Side-chain swaps in a nanobody against RsfS

Target, the ribosomal silencing factor RsfS from a Verrucomicrobiales bacterium: MPNKTPETAPRQLAILCAELADKVKAEDVRVLDVRGVSGVTDYFVLATGNNEPHVRAIWNEIARRTKELHLTTTRNPEGARSGKWVVLDFYDVVVHVLHRDQRTEYDLDALWNDAPTVPLPFIEKATA

Starting nanobody: EVQLVESGGGLVQAGGSLRLSCVASGIIIELNTMAWYRQPPGNERDWVATIVLGFTRYADSVKGRFTVSRDNAKNTLYLQMNSLEPEDTATYYCWDVNNNIWGQGTLVTVSS

Structure prediction before any mutation:
């Protein structure tokens, strides 16, 4: 089947997910390039919600928009019922939407501190 | 080699409009994440807009007034700026996020 997403699409999909998370005011949005460290995916997207309804708003916006764009194949979100740690698996991009309590408890940023951060337009300032 | 060249800046009265262009070579802009930034005098560069996989998003300060678009045949990214305010005065840059390449900028001055 011809691939509608080019080989560079996982990086762009990761950035899209981060943009959508930031659009609905997610905190601590990051994209990690894990191709050299993970073995199971190419990019992690991390986003934090203030409370369970906010976590739900974040992952719903991502799921809705990516479905509209036909950019990915998505399995059922893991953890959606609890609203505390939701995983959206787009195969080459894995999105983690966490309640802030879970973000600090598990310290996911430290677990992958060897992975390069992907520049995000809405975060990067004064670079050049 | 990737190069980005901005143009279309100038002096405009408050309430006016300008369209900025960013002509790209060495990439196909349709396939890349592209952004507009601006640097007000004496300040850091601030994000203005992103286009990624057909999705456009804007900083709150410009939402509803600025529009990003592109012309794939000309490999050119545009920023349409309407209802300009003096606070929009800045040097505007386009950024190829994929290659981390910036243009040299085009100055927009909005007078009261």
């Amino acid at each position: 089947m011809p691939n509608k997403t080019p080989e560079t699409a996982p990086r762009q999909l990761a950035i899209l997910c981060a943009e959508l998370a930031d659009k609905v005011k997610a905190e601590d949005v990051r994209v990690l390039d894990v191709r050299g460290v993970s073995g199971v995916t190419d990019y992690f997207v991390l986003a934090t919600g203030n409370n369970e309804p906010h976590v739900r708003a974040i992952w719903n916006e991502i799921a809705r928009r990516t479905k509209e764009l036909h950019l990915t194949t998505t399995r059922n979100p893991e953890g959606a019922r609890s609203g505390k740690w939701v995983v959206l698996d787009f195969y080459d991009v894995v999105v983690h939407v966490l309640h802030r309590d879970q973000r600090t408890e598990y310290d996911l940023d430290a677990l992958w501190n060897d992975a390069p951060t992907v520049p995000l337009p809405f975060i990067e300032k004064a670079t050049a | 080699e990737v190069q980005l060249v901005e143009s279309g800046g100038g002096l405009v009265q408050a309430g006016g409009s300008l369209r900025l262009s960013c002509v790209a070579s060495g990439i196909i802009i349709e396939l890349n994440t592209m952004a507009w930034y601006r640097q007000p005098p004496g300040n850091e560069r601030d994000w203005v807009a992103t286009i990624v996989l057909g999705f456009t998003r804007y900083a709150d300060s410009v939402k509803g007034r600025f529009t990003v678009s592109r012309d794939n045949a000309k490999n050119t990214l545009y920023l349409q700026m309407n209802s300009l305010e003096p606070e929009d005065t800045a040097t505007y840059y386009c950024w190829d996020v994929n290659n981390n390449i910036w243009g040299q900028g085009t100055l927009v001055t909005v007078s009261s």

The site on the target includes a helical stretch from Arg11 to Lys23, helical Arg65 and Leu69, and loop residues such as Lys4, Leu71 and Pro119 to Glu124. Numbering is sequential along each chain, with no antibody scheme. All structures and binding outcomes here are computed, not measured. Each candidate is built from, and compared with, the current lead, initially the starting nanobody.

Problem. In the binder, CDR1 Thr33 touches target Ile15. CDR2 Phe55 lies against target Leu16, Glu19, Leu20 and Arg65, and CDR2 Arg57 forms salt bridges with target Glu19 and Asp22. What follows from T33Y, F55D and R57E?

Solution. The candidate underperforms badly in silico, and no reliable pose emerges. Two new carboxylates near an acidic patch could be repelled, though the bulky tyrosine may also contribute.

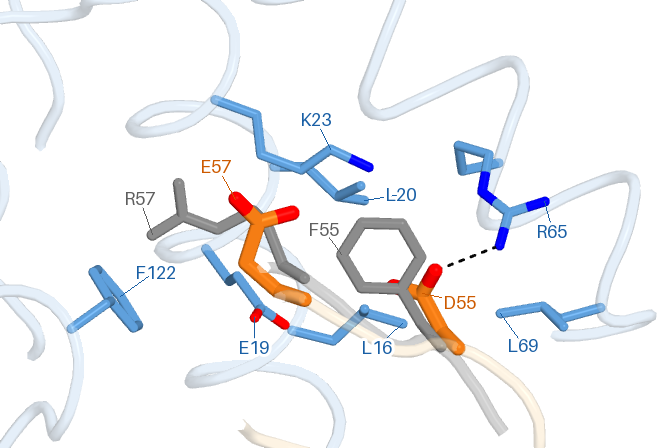
F55D and R57E near target Leu16, Glu19 and Lys23, with old side chains gray, new ones orange and target residues blue. Here and below, any dashes link polar atoms that lie close in one sampled model; the text follows the consensus of the predictions, so the two can differ.

Problem. Binder Ile29 in CDR1 has no steady target contact, Phe55 covers target Leu16 and Leu20, and CDR3 Asn98 grazes target Gln12. How do I29L, F55Y and N98D fare?

Solution. Together they outperform the start in silico and are carried forward. Asp98 forms a salt bridge with target Arg11 and a hydrogen bond to Gln12. Tyr55 keeps target Leu16, Leu20 and Arg65, while Leu29 makes no steady contact. Binder Val97 gains target Pro119 and Pro121, although binder Leu31 loses its backbone hydrogen bond to Gln12. The new charge pair is a plausible benefit, but this candidate cannot separate the swaps.

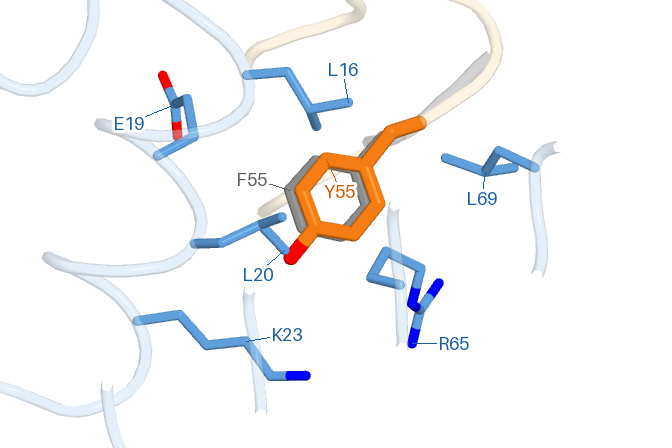
F55Y beside target Leu16, Leu20 and Arg65.

Problem. Binder Asp98 now engages target Arg11 and Gln12. What does D98G do?

Solution. It underperforms by a wide margin in silico, with no trustworthy pose. Glycine offers neither a charge nor a side-chain hydrogen bond, and may also loosen CDR3.

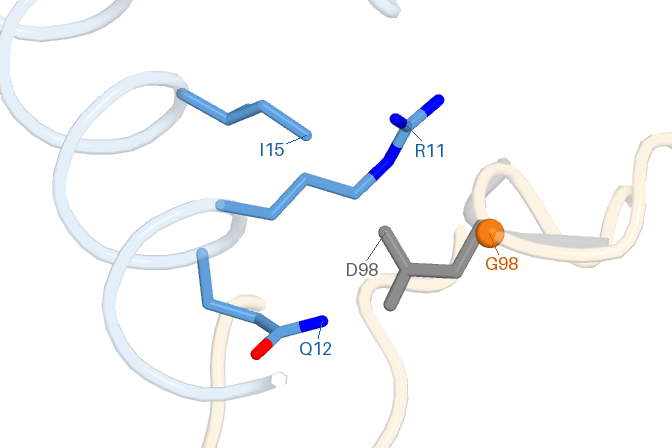
D98G overlaid on the earlier pose, with target Arg11 and Gln12.

Problem. Binder Thr33 sits against target Ile15, and Tyr55 against Leu16, Leu20 and Arg65. What comes of T33P with Y55V?

Solution. In silico the pair severely underperforms, leaving the pose uncertain. Proline could distort CDR1, and valine may be too short to cover the leucines.

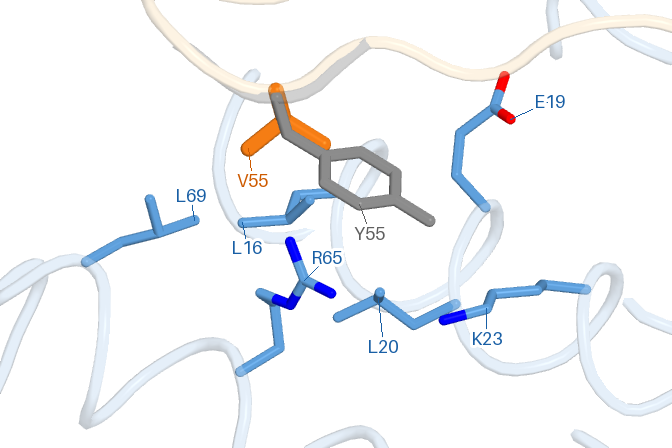
Y55V overlaid on the earlier pose, with target Leu16, Leu20 and Arg65.

Problem. Binder Thr50 in CDR2 hydrogen-bonds to target Glu19 and touches Pro121. How does T50A fare alongside Y55V, which replaces the ring lying on target Leu16 and Leu20?

Solution. This candidate heavily underperforms in silico and has no dependable pose. Alanine lacks the hydroxyl for Glu19. Y55V appears in both this loss and the previous one, which casts suspicion on it without isolating it.

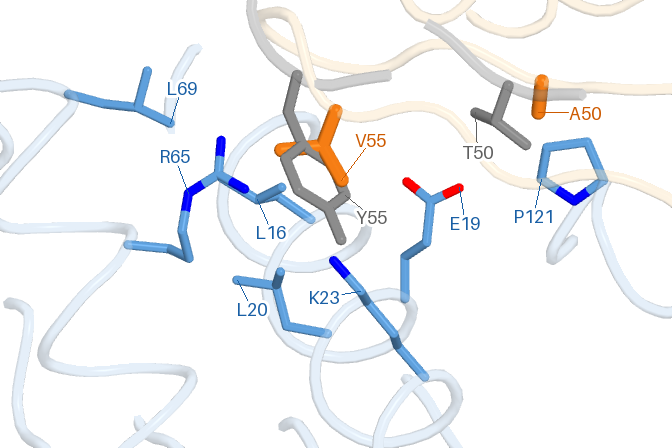
Y55V and T50A near target Leu16, Glu19 and Pro121.

Problem. Binder Tyr55 contacts target Leu16, Leu20 and Arg65. What happens when Y55F restores the original ring?

Solution. The candidate underperforms the current lead sharply in silico, and its placement is unresolved. The hydroxyl seems to matter in this background, but the contacts do not show why: it has no identified hydrogen bond, and the start adopts a pose with Phe55.

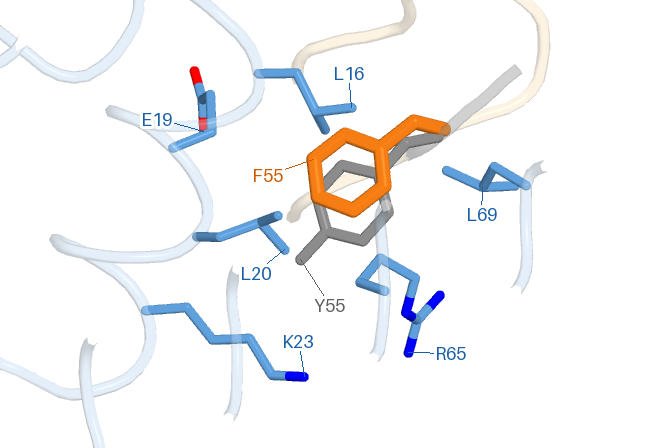
Y55F overlaid on the earlier pose, with target Leu16, Leu20 and Arg65.

Problem. Binder Leu53 in CDR2 nestles among target Gln12, Leu13, Leu16 and Leu71, while Arg57 pairs with Glu19 and Asp22. What is the effect of L53V and R57W?

Solution. They greatly underperform in silico, yielding no reliable pose. Valine has less reach into the leucine cluster, and tryptophan cannot form salt bridges. Either could be responsible.

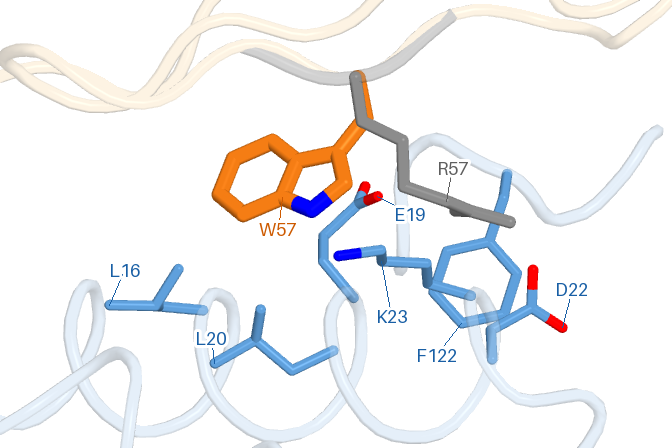
R57W overlaid on the earlier pose, with target Glu19, Asp22 and Lys23.

Problem. Binder Thr33 touches target Ile15, and Arg57 bridges target Glu19 and Asp22. How do T33L and R57Q compare?

Solution. The result underperforms steeply in silico, without a settled pose. Glutamine can donate hydrogen bonds but has no charge to offer the acids, and leucine may crowd Ile15.

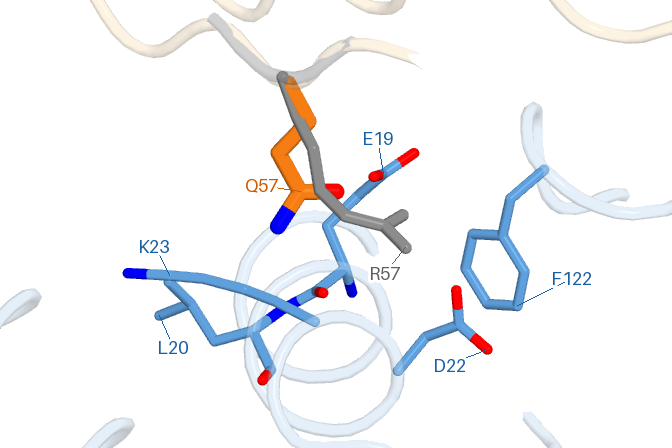
R57Q overlaid on the earlier pose, with target Glu19, Asp22 and Lys23.

Problem. Binder Ile28 in CDR1 has no steady contact with the target. What does I28D do?

Solution. It outperforms in silico and joins the current lead. Asp28 makes no steady contact either, so the contacts leave the gain unexplained. Aspartate might suit solvent exposure or the loop's shape better.

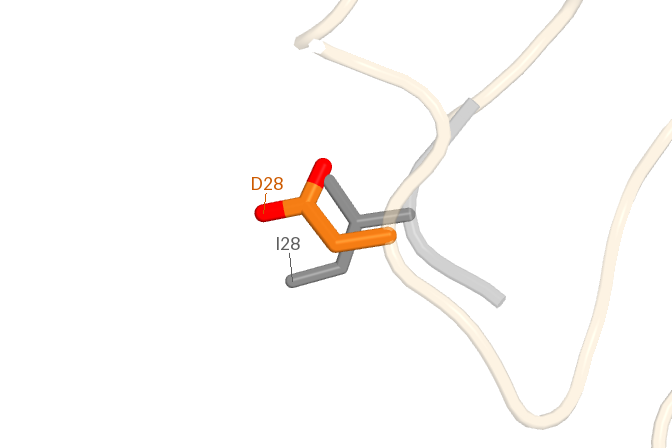
I28D, with no target residue close enough to be drawn.

Problem. Binder Leu53 and Tyr55 cover the target leucines, including Leu16, and Arg57 pairs with target Glu19 and Asp22. What follows from L53M, Y55M and R57H?

Solution. The trio underperforms drastically in silico, and the pose shifts. Met53 keeps leucine's partners, and Met55 trades target Leu20 for Leu69. His57 hydrogen-bonds to target Asp22 but forms no salt bridge, and binder Thr33 loses target Ile15. Mostly neutral histidine and flexible methionines probably hold this surface less well.

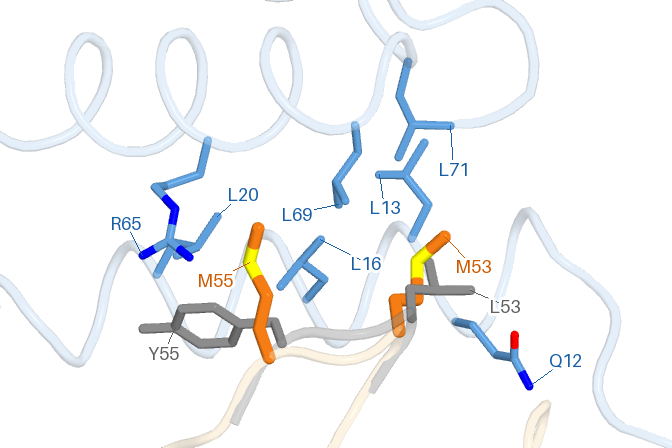
L53M and Y55M among target Leu13, Leu16, Leu20 and Leu69.

Problem. Binder Leu53 lies among target Gln12, Leu13, Leu16 and Leu71. How does L53K fare?

Solution. This single swap strongly underperforms in silico, and no pose is credible. Burying a charged amine among leucines is likely to be costly.

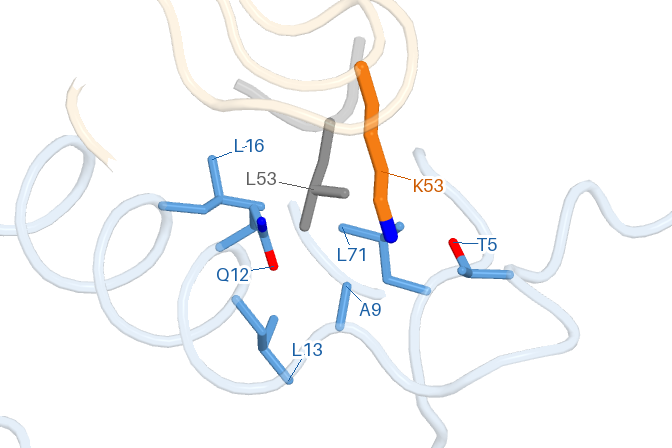
L53K overlaid on the earlier pose, with target Leu13, Leu16 and Leu71.

Problem. Binder Arg57 pairs with target Glu19 and Asp22, and CDR3 Val97 rests on target Pro119 and Pro121. What comes of R57F and V97R?

Solution. The candidate underperforms in silico and adopts a different pose. Phe57 now meets target Gln12, Leu13, Leu16 and Leu69. Arg97 forms a salt bridge with target Glu68 but also approaches the like-charged Arg64. These new contacts apparently fail to replace the original arrangement.

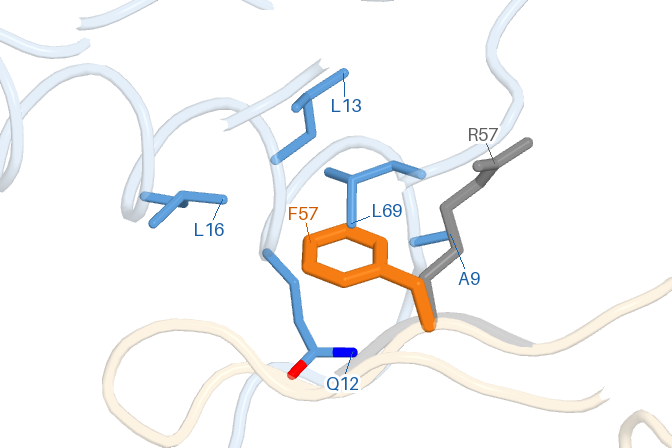
R57F, with the old binder laid onto the new pose, near target Leu13, Leu16 and Leu69.

Problem. Binder Asp98 has a salt bridge to target Arg11 and a hydrogen bond to Gln12. What happens when D98N restores the original residue?

Solution. In silico it underperforms by a large margin, with no dependable pose. Asparagine keeps roughly the same shape but drops the charge, suggesting that the pairing with Arg11 matters in this background.

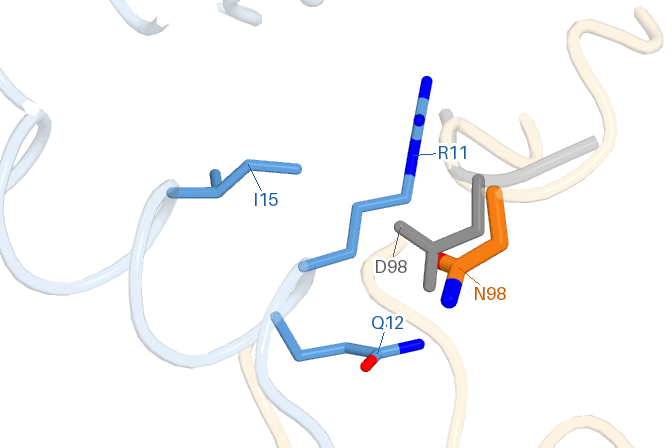
D98N overlaid on the earlier pose, with target Arg11 and Gln12.

Problem. Binder Ala35 in CDR1 just brushes target Pro121. What is the effect of A35I?

Solution. The candidate badly underperforms in silico, and its pose cannot be trusted. There may be too little room for a branched side chain, either against Pro121 or within the nanobody.

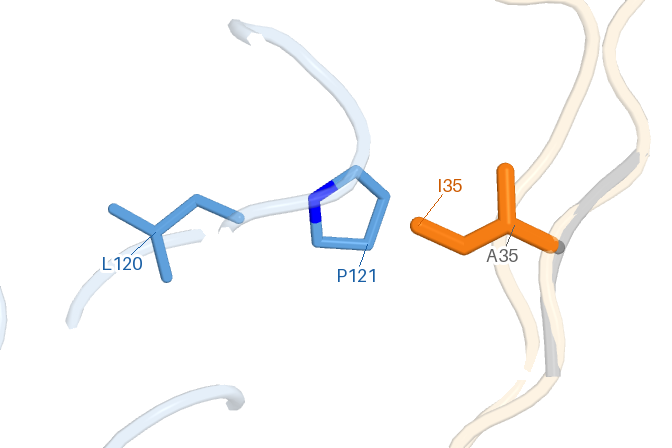
A35I overlaid on the earlier pose, with target Leu120 and Pro121.

Problem. Binder Thr50 hydrogen-bonds to target Glu19, and Asp98 engages target Arg11 and Gln12. How do T50L and D98E fare?

Solution. They severely underperform in silico. Leu50 touches target Glu19 and Phe122 without a hydrogen bond, and Glu98 keeps the Arg11 salt bridge but loses Gln12. Binder Tyr55 and Leu31 gain hydrogen bonds to Glu19 and Gln12, respectively, while binder Leu53 loses target Leu16. The larger side chains may disturb a close fit, though neither can be singled out.

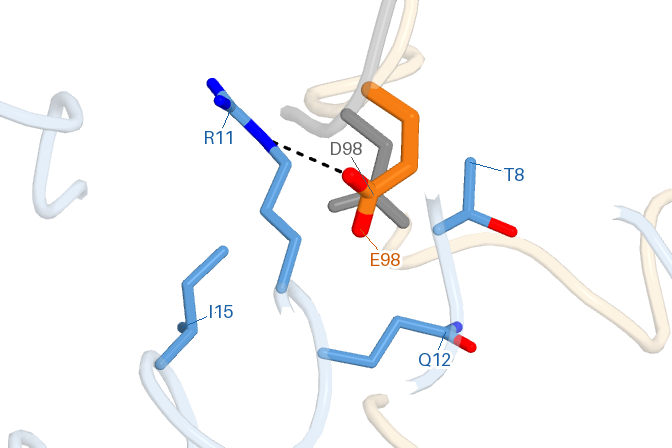
D98E beside target Arg11, Gln12 and Ile15.

Problem. Binder Thr33 touches target Ile15, and Leu53 contacts target Gln12, Leu13, Leu16 and Leu71. What do T33F and L53A do?

Solution. This pair underperforms heavily in silico and finds no reliable pose. Phenylalanine may crowd the helix, while alanine probably leaves the leucine cluster uncovered.

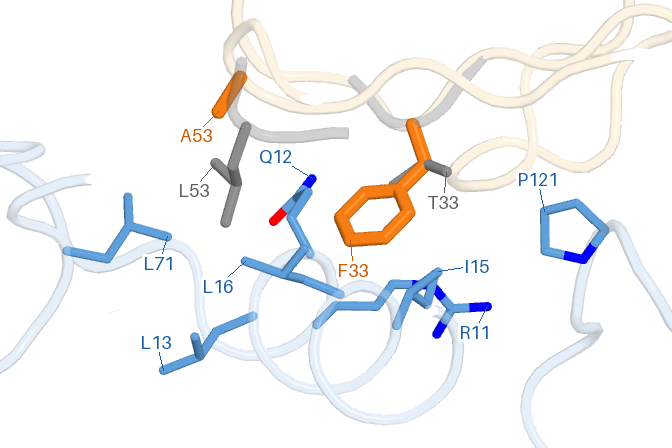
L53A and T33F overlaid on the earlier pose, with target Leu13, Ile15, Leu16 and Leu71.

Problem. Binder Leu31 in CDR1 grazes target Thr5 and Gln12, and CDR3 Asn100 has no steady contact. What follows from L31D and N100D?

Solution. The candidate outperforms in silico and becomes the current lead. Asp31 lies against target Lys4 and makes a backbone hydrogen bond to Gln12, while Asp100 has no steady partner. An acid may suit the neighborhood of Lys4, but no salt bridge appears and neither swap is tested alone.

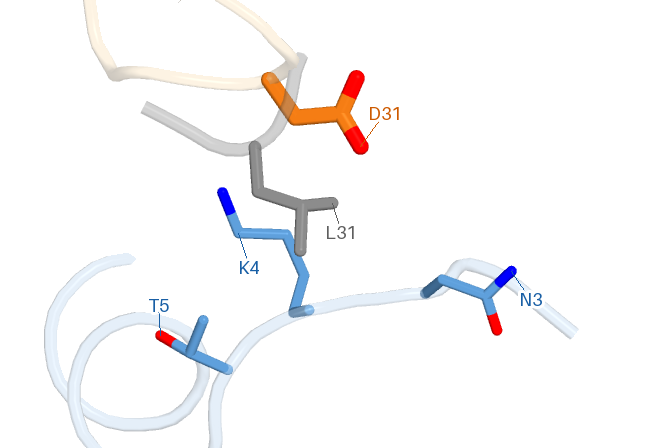
L31D near target Asn3, Lys4 and Thr5.

Problem. Binder Leu53 reaches target Gln12, Leu13, Leu16 and Leu71. How does its isomer fare in L53I?

Solution. It underperforms sharply in silico, and the pose shifts. Ile53 keeps only Gln12, and binder Asp98 loses its salt bridge to target Arg11. Branching closer to the backbone probably spoils the fit, so hydrophobicity alone seems insufficient.

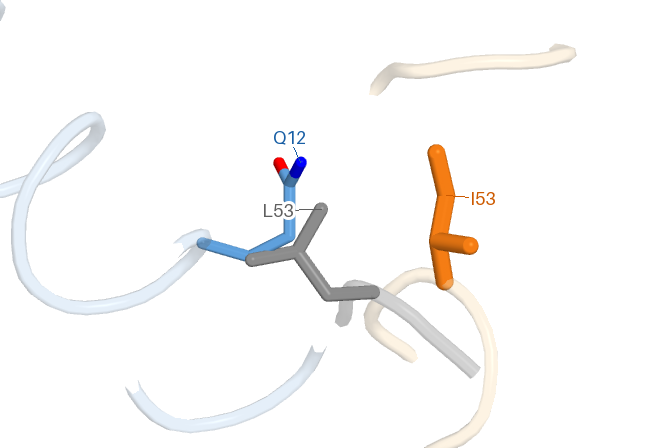
L53I, with the old binder laid onto the new pose, beside target Gln12.

The best design carries I28D, I29L, L31D, F55Y, N98D and N100D. It far outperforms the start in silico, and its interface is predicted with confidence.

Its sequence is: EVQLVESGGGLVQAGGSLRLSCVASGIDLEDNTMAWYRQPPGNERDWVATIVLGYTRYADSVKGRFTVSRDNAKNTLYLQMNSLEPEDTATYYCWDVDNDIWGQGTLVTVSS

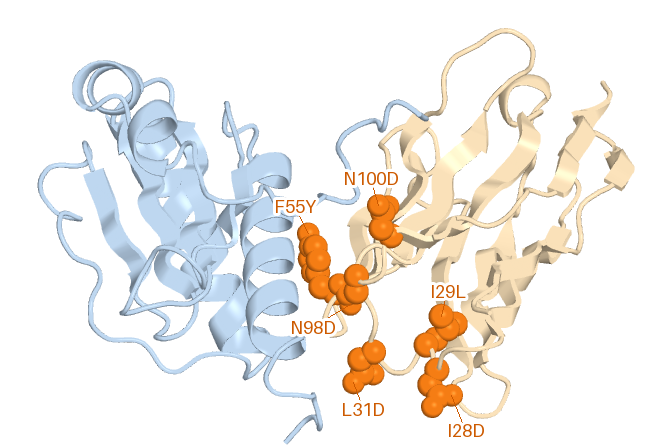
The final complex, with the target pale blue, the binder pale orange and side chains that differ from the start as orange spheres.

The predictions favor a binder whose CDR2 fits closely along the target helix. That means leucine at 53 for target Leu13, Leu16 and Leu71, and tyrosine at 55 for Leu16, Leu20 and Arg65, with binder Val52 alongside. They also favor aspartate at 98 for target Arg11 and Gln12. Arginine at 57 pairs with target Glu19 and Asp22, and threonine at 50 hydrogen-bonds to Glu19, although these two are only ever replaced in combination with other swaps. Binder Tyr37, Trp47, Trp95 and Val97 cover the target loop from Pro119 to Phe122.

The modelled room for change lies at the edges, where aspartate helps at binder position 28 and, as a pair, at 31 and 100. The predictions argue against extra bulk at 35, a charge or altered branching at 53, and removal of the hydroxyl at 55 or the charge at 98. Less directly, they discourage replacing Thr33, Thr50 or Arg57.